# Antibody variants against ribosomal protein eL18

The target was large ribosomal subunit protein eL18 from Pyrobaculum aerophilum.

Target sequence: MPPNPTGPTNSQLRMLARFLRKAARANSASIWRVVAEFVEKPRRQRVIVNVGKLNRVAKEGDVVVVPGKLLAGGQLNKKIIVAAVKISPKAARKVIEAGGEVLTIPELVRKYPRGSGVRIVI

Starting antibody Fv, numbered sequentially along each chain: VH: EVQLVQSGAEVKKPGESLKISCKGSGYTFADGYIGWVRQMPGKGLEWMGIIHPFDSYTRYSPSFQGQVTISADKSITTAYLQWSSLKASDTAMYYCARYTDSFTPGYWGQGTLVTVSS VL: DIVMTQTPLSSPVTLGQPASISCRSSQSLLEEDGDNELSWLQQRPGQPPRLLIYDASNRFSGVPDRFSGSGAGTDFTLKISRVEAEDVGVYYCMQAMDDPETFGGGTKVEIK

Structure prediction before any mutation:
Amino acid sequence: MPPNPTGPTNSQLRMLARFLRKAARANSASIWRVVAEFVEKPRRQRVIVNVGKLNRVAKEGDVVVVPGKLLAGGQLNKKIIVAAVKISPKAARKVIEAGGEVLTIPELVRKYPRGSGVRIVI
Amino acid sequence: EVQLVQSGAEVKKPGESLKISCKGSGYTFADGYIGWVRQMPGKGLEWMGIIHPFDSYTRYSPSFQGQVTISADKSITTAYLQWSSLKASDTAMYYCARYTDSFTPGYWGQGTLVTVSS
Amino acid sequence: DIVMTQTPLSSPVTLGQPASISCRSSQSLLEEDGDNELSWLQQRPGQPPRLLIYDASNRFSGVPDRFSGSGAGTDFTLKISRVEAEDVGVYYCMQAMDDPETFGGGTKVEIK
């Protein structure tokens, strides 16, 4: 069977949401429960964010979680740390070229267990 | 492979201070909780508390709040359990444990026997 | 605090025969995703605790398949399908639903 290039399966999204709710309880950090709610939304309601929106709403040095897809539309010229469910290769490159960092959502949770200063962008 | 190596056995008198250690290796130390568990001689297990080494976020069992201090130094991948003034009732085996991503104590140190006698 | 009650206190078992250990919690351990925050630990004589089962039914890495966990809510069981000599020790259930995390009183498994 060929690999699935288009993104996470529903079972992968459920596993991510389960991890987030366990983390929310273990870390006393309700932000991860909110992220889990967005991650589990039906396909028609799933979050899609372009890097241009990150550039408009984030400040230099922000730590951002996108509870969905991050796509490469627009420009990014701010240094940010960003995690998303899925990040296109072009979006990831734009983040890195602006001096930022790309993480998986579990990596972001481990680095910021209480979610202090983490912003959700929808 | 995940390993937790604890400091050696201690023989102390009441009123003395003590700091025992738990050194982690084989994983990213700052990424997960370290917990401490007491086992009195011939008795069961008692949860003392946990610490997240990244930011030192610490939670204590009410039975141990104010009785011990849990700390960590991520630069040397070590967690600590500390008493300012030992009591004879502190005589016990003390275990550290590293929590998994399921937030369960999956990896355990070998234990540190603390004996406090007058 | 959630109280964890284990039965029996002692379980002498003939080698090769099954063993079954019960754990009851004073409050439900079922969380909103359908997982039960219940673990089983083994402590062999003179050794530290060892994780066997997490989330009520998942075997931890390296645990033989003769160990199985079941149950939900407030009522949980650990089974050893064929007890071996190295299974001698004390078994604890543990909840992580609420702080303080708490353990059952232990069940000693020994060979008759």

All structures and binding effects described here were computed rather than measured.

## The heavy chain's second loop

The first variant changed heavy phenylalanine 54 to methionine and heavy tyrosine 57 to glutamine. Predicted affinity turned out far lower. Heavy Phe54 had rested against target Lys111 and Pro113, while heavy Tyr57 had lain against target Asn27 and Arg114 and hydrogen-bonded to Ser28. The variant could not be placed reliably, so its contacts were unknown. The starting design remained the incumbent, the best so far and the basis for the next variant.

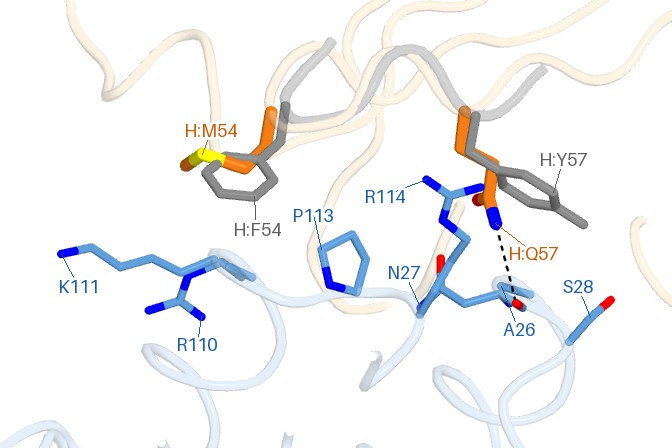
Heavy phenylalanine 54 to methionine and tyrosine 57 to glutamine, with old side chains gray, new ones orange and target residues, including Asn27, Lys111 and Pro113, blue. Only one of the repeated predictions is pictured each time, with dashes for its possible hydrogen bonds; a bond that most other predictions lack is treated as absent in the text.

Changing heavy tyrosine 57 to aspartate alone hurt predicted binding badly. Again no trustworthy arrangement of the complex emerged. A short carboxylate probably could not replace the ring's packing or reach target Ser28, and the tyrosine stayed.

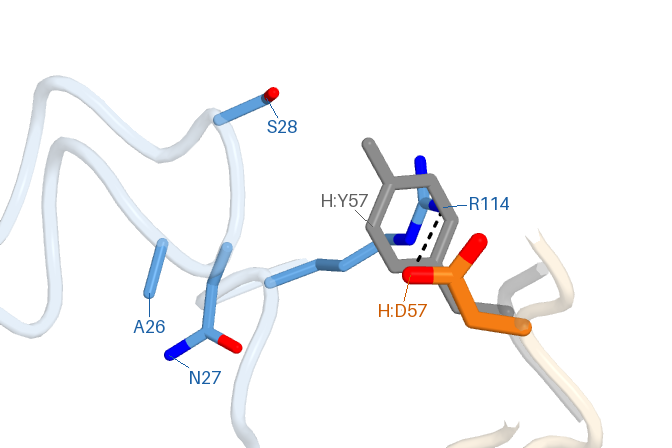
Heavy tyrosine 57 to aspartate, with target Asn27, Ser28 and Arg114.

## The light loops and the heavy chain's first loop

The next variant changed light leucine 30 to valine, light glutamate 31 to aspartate, light alanine 96 to asparagine and light aspartate 99 to lysine. Modelled binding moved sharply upward, making this the incumbent. Light Glu31 had only grazed target Arg25, whereas light Asp31 formed salt bridges with target Lys22 and Arg25. Light 96 remained marginal, and light 30 and 99 had no lasting contact before or after.

Elsewhere, light Asp33 gained packing against target Arg21 as light Glu32 lost its bridge there, and heavy Arg59 lost its hydrogen bond to the target Ala26 backbone. Better charge pairing was a plausible contributor, but no mutation could be credited individually.

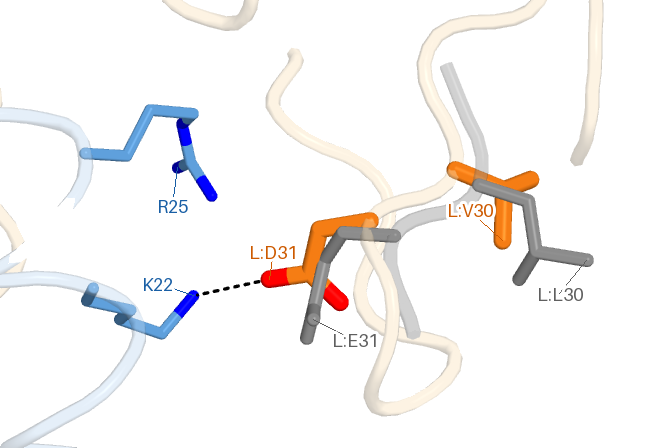
Light glutamate 31 to aspartate and leucine 30 to valine, with target Lys22 and Arg25.

Mutating heavy glycine 32 to tryptophan and light aspartate 98 to alanine was beneficial for predicted binding, and both were carried forward. Where glycine had offered no persistent contact, heavy Trp32 lay against target Arg110, and neighbouring heavy Asp31 gained a salt bridge to target Lys111. Light 98 stayed out of the interface. An indole ring suits arginine's flat, charged group, although the tryptophan was not tested alone.

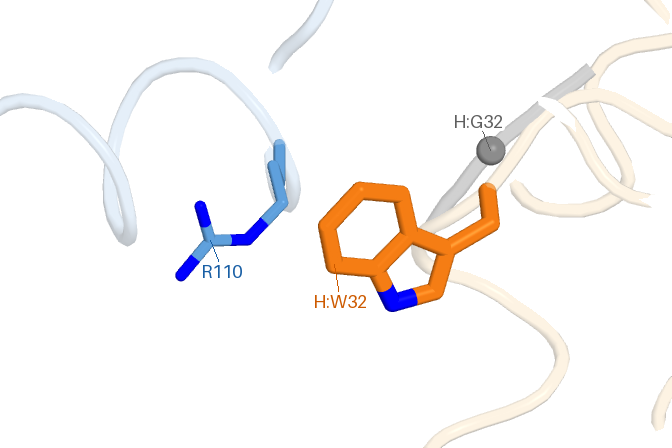
Heavy glycine 32 to tryptophan, with target Arg110.

With light methionine 97 changed to leucine, the modelled complex stayed about as strong as before, and the incumbent stood. Methionine had packed against target Arg25, which the shorter, branched leucine only brushed. Light Asp31 also lost its bridge to target Lys22, and some packing slipped elsewhere, suggesting that these contacts had some slack.

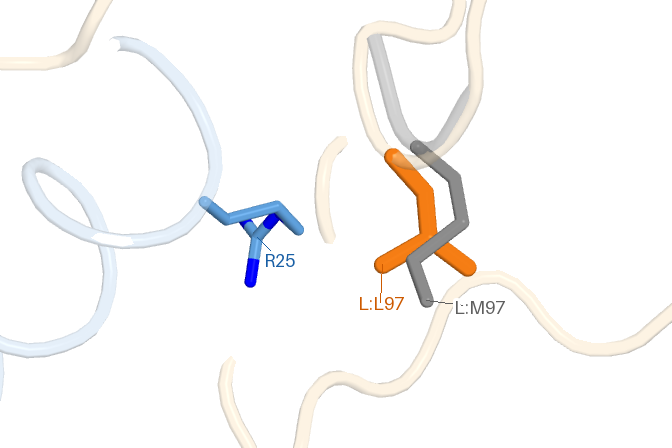
Light methionine 97 to leucine, with target Arg25.

## Around target Pro113 and Arg114

Another variant combined heavy tyrosine 57 to aspartate, heavy threonine 100 to valine, heavy threonine 104 to tyrosine and light asparagine 96 to leucine. Computed affinity came out lower, and the set was dropped. Heavy Asp57 kept the tyrosine's contact with target Arg114 and added a salt bridge, while the light Leu96 backbone hydrogen-bonded to target Arg25. Heavy 100 and 104 never settled against the target.

However, light Asp31 lost its bridges to target Lys22 and Arg25, and heavy Asp31 stopped packing against target Arg110. Those losses may have outweighed the gains, which included hydrogen bonds from heavy Arg59 to the target backbone.

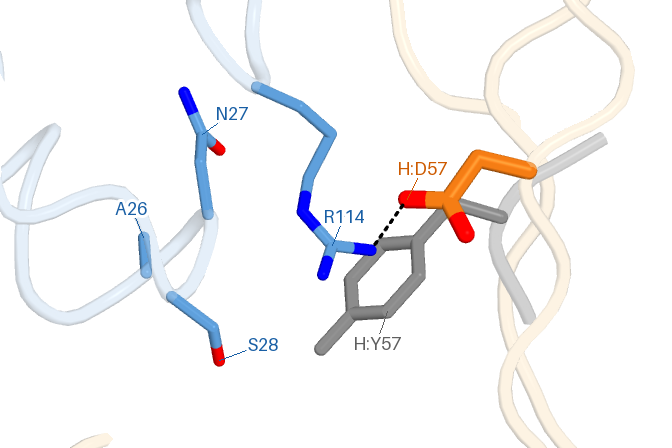
Heavy tyrosine 57 to aspartate, with target Ala26, Asn27, Ser28 and Arg114.

The heavy histidine 52 to valine mutation hurt modelled binding severely and was not kept. Both side chains sat against target Pro113. Heavy Asp31 lost its bridge to target Lys111, but heavy Asp55 gained one to target Arg114, so the contacts did not explain so large a drop. Histidine's flat shape or polarity may have mattered.

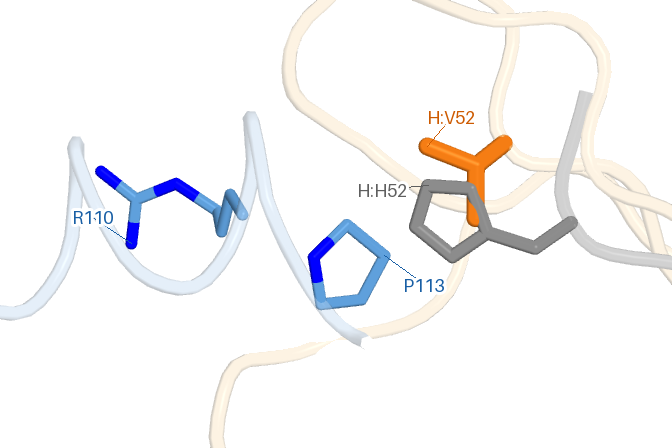
Heavy histidine 52 to valine, with target Arg110 and Pro113.

## Acidic side chains facing the target's helices

After light glutamate 37 was changed to aspartate, predicted binding moved neither clearly up nor down, so glutamate stayed. The shorter acid gave up packing against target Arg25 but preserved the salt bridges to target Lys22 and Arg25. Charge appeared to matter more than length here.

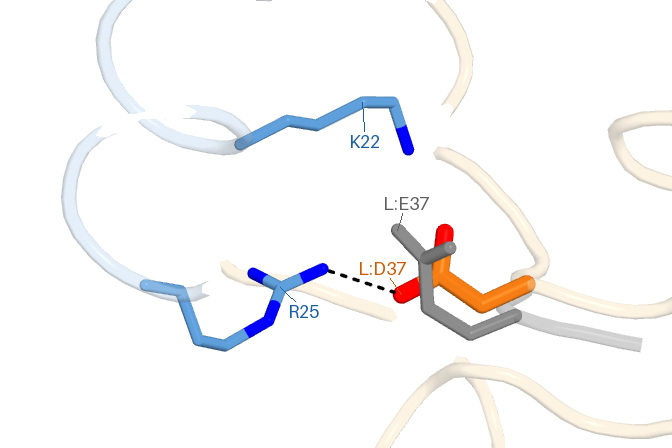
Light glutamate 37 to aspartate, with target Lys22 and Arg25.

For computed binding, changing heavy aspartate 101 to tryptophan was very harmful, and the incumbent held. The aspartate had nestled against target Phe19 and paired with target Arg110. Tryptophan lost that salt bridge and hardly met Phe19. New contacts from heavy Asp55 to target Pro113 and Arg114 did not compensate, suggesting that heavy 101 suited a compact acid better than a bulky ring.

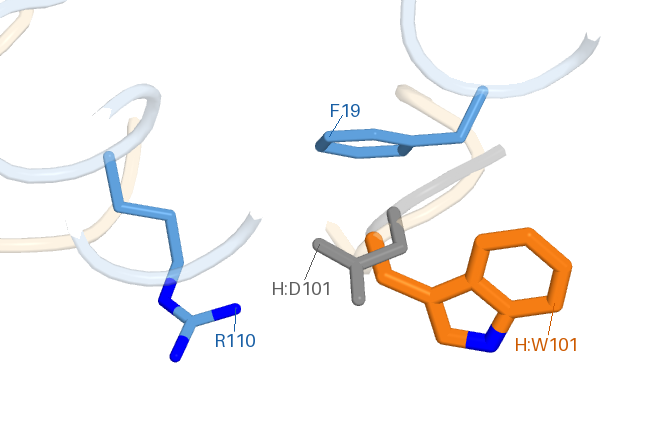
Heavy aspartate 101 to tryptophan, with target Phe19 and Arg110.

## The heavy chain's aromatics and the light chain's acids

When heavy tryptophan 32 was changed to leucine and heavy phenylalanine 54 to aspartate, the modelled complex weakened, and neither was retained. Heavy Leu32 still leaned on target Arg110. Heavy Asp54 merely skimmed target Lys111, where phenylalanine had covered Lys111 and Tyr112. Heavy Asp101 and Phe103 also lost their packing against target Phe19, a possible cost that could not be assigned to either mutation.

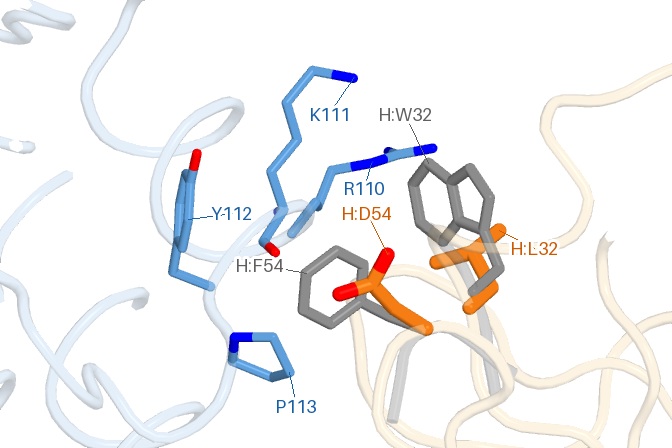
Heavy phenylalanine 54 to aspartate and tryptophan 32 to leucine, with target Arg110, Lys111 and Tyr112.

Next came heavy tyrosine 57 to aspartate, heavy threonine 58 to alanine, light glutamate 32 to aspartate and light asparagine 96 to leucine. Predicted affinity proved far lower, leaving the incumbent in place. Heavy Asp57 again bridged to target Arg114, the light Leu96 backbone bonded to target Arg25, and heavy 58 remained uninvolved. Shortening light Glu32 removed its bridge to target Arg33 and most of its contact with target Arg21. Reach may have mattered there, though heavy Asp57 had already fared poorly alone.

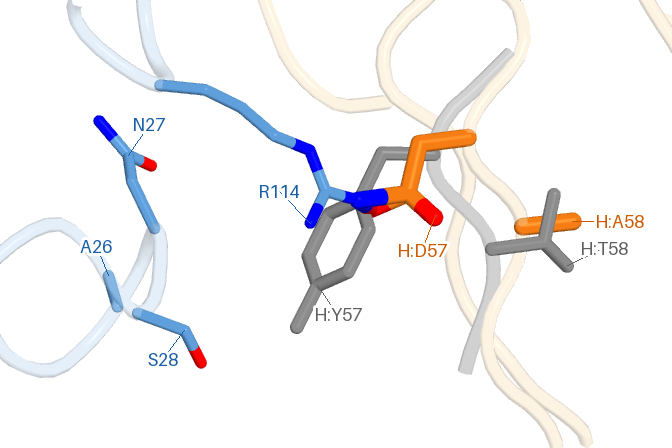
Heavy tyrosine 57 to aspartate and threonine 58 to alanine, with target Asn27 and Arg114.

Changing heavy aspartate 31 to glutamine, heavy tyrosine 33 to glutamine, light aspartate 31 to tyrosine and light glutamate 37 to aspartate hurt expected binding, and the variant was set aside. Heavy Gln31 touched target Arg110 and Lys111 without the former salt bridge, and heavy Gln33 lost the hydrogen bond to target Asn27. Light Tyr31 traded its bridges for packing against target Arg25, while light Asp37 preserved the glutamate's contacts. Light Asp33 shifted its bridge from target Arg21 to Arg25. Removing acids opposite such a basic surface was a likely cost.

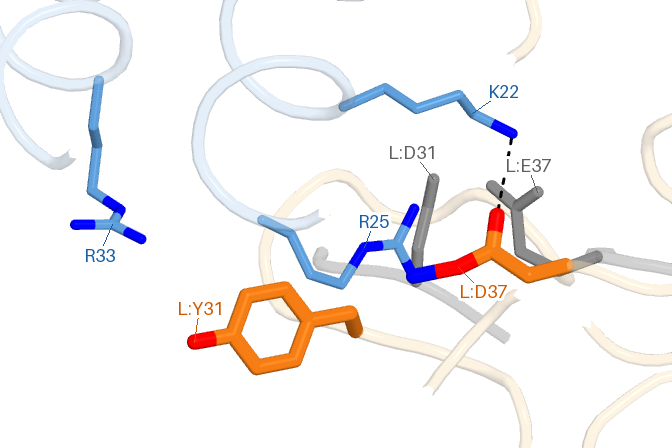
Light glutamate 37 to aspartate and aspartate 31 to tyrosine, with target Lys22, Arg25 and Arg33.

After heavy phenylalanine 54 was changed to glycine, modelled binding moved strongly upward, giving a new incumbent. The ring's packing against target Lys111 and Tyr112 disappeared, and glycine made no stable contact. Heavy Asp31 gained packing against target Lys111, while light Asp31 lost its bridge to target Lys22. These shifts did not account for the gain. Glycine may have relieved crowding or allowed a loop shape less accessible to phenylalanine, methionine or aspartate.

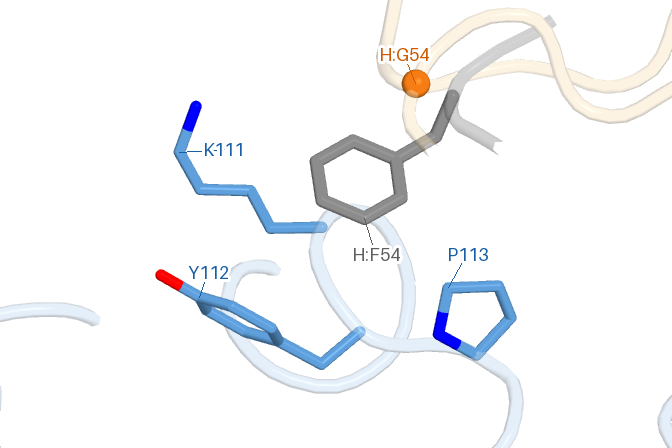
Heavy phenylalanine 54 to glycine, with target Lys111, Tyr112 and Pro113.

Combining heavy tyrosine 57 to glutamate, heavy phenylalanine 103 to aspartate, light aspartate 31 to tyrosine and light glutamate 32 to alanine was very harmful to predicted binding, and none was kept. The variant had no dependable placement. In the incumbent, heavy Phe103 had sat among target Phe19, Lys22, Ala23 and Ala26, a largely nonpolar patch likely to disfavor a buried carboxylate. The mutations also removed the ring facing target Arg114 and the acids paired with target Arg25 and Arg33, so no single cause could be isolated.

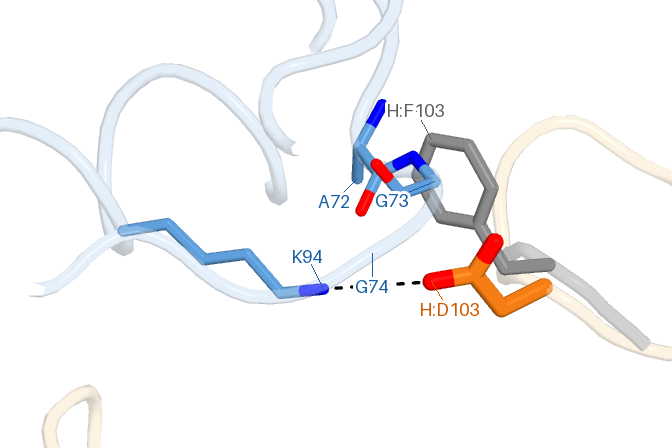
Heavy phenylalanine 103 to aspartate, with the old binder overlaid on the new pose and target Ala72, Gly73, Gly74 and Lys94 drawn.

## The first loop of each chain

With light aspartate 31 changed back to glutamate, the complex was predicted to hold about as well as before, so aspartate stayed. Either acid bridged to target Arg25. Light Asp35 and Glu37 gained packing against target Lys22, while light Glu32 let go of target Arg21 and Arg33. This cautioned against attributing the earlier light-chain gain to light Asp31 alone.

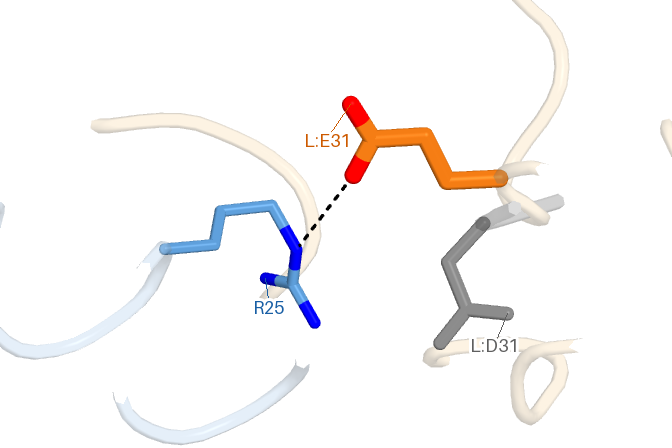
Light aspartate 31 to glutamate, with target Arg25.

The heavy tyrosine 33 to histidine mutation helped computed binding slightly and was kept. Tyrosine's hydrogen bond to target Asn27 gave way to histidine packing against target Pro113, and light Asp31 regained its bridge to target Lys22. The smaller ring may have fitted well beside the proline, though the margin was narrow.

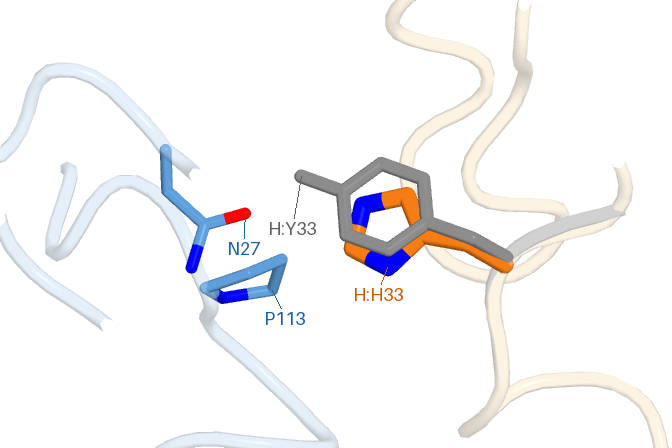
Heavy tyrosine 33 to histidine, with target Asn27 and Pro113.

## The whole interface

That variant was the best overall, with a confidently modelled interface and far better predicted binding than the start. It carried heavy Trp32, His33 and Gly54, and light Val30, Asp31, Asn96, Ala98 and Lys99.

Final sequence: VH: EVQLVQSGAEVKKPGESLKISCKGSGYTFADWHIGWVRQMPGKGLEWMGIIHPGDSYTRYSPSFQGQVTISADKSITTAYLQWSSLKASDTAMYYCARYTDSFTPGYWGQGTLVTVSS VL: DIVMTQTPLSSPVTLGQPASISCRSSQSLVDEDGDNELSWLQQRPGQPPRLLIYDASNRFSGVPDRFSGSGAGTDFTLKISRVEAEDVGVYYCMQNMAKPETFGGGTKVEIK

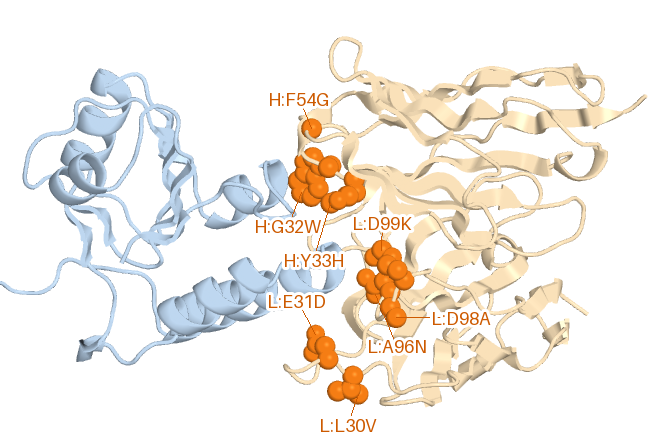
The final complex, with the target pale blue, the binder pale orange and side chains that differ from the start as orange spheres.

The predictions favored acids facing the target's basic helices. Light Asp31, Glu32, Asp33, Asp35, Glu37 and Asp55 collectively paired with target Arg18, Arg21, Lys22, Arg25 and Arg33, while heavy Asp101 and Asp31 paired with target Arg110 and Lys111 respectively. Either acid served at light 31 and 37.

They also favored well-placed rings: heavy Phe103 on the patch around target Phe19, heavy Trp32 against target Arg110, heavy His33 and His52 against target Pro113, and heavy Tyr57 against target Arg114. At heavy 54, glycine did best despite giving up contact.

By the same predictions, the mutations to avoid were aspartate at heavy 57, valine at heavy 52 and tryptophan at heavy 101. Putting a charge at heavy 103 or stripping other interface acids also looked unfavorable, though those changes were tested only in combination.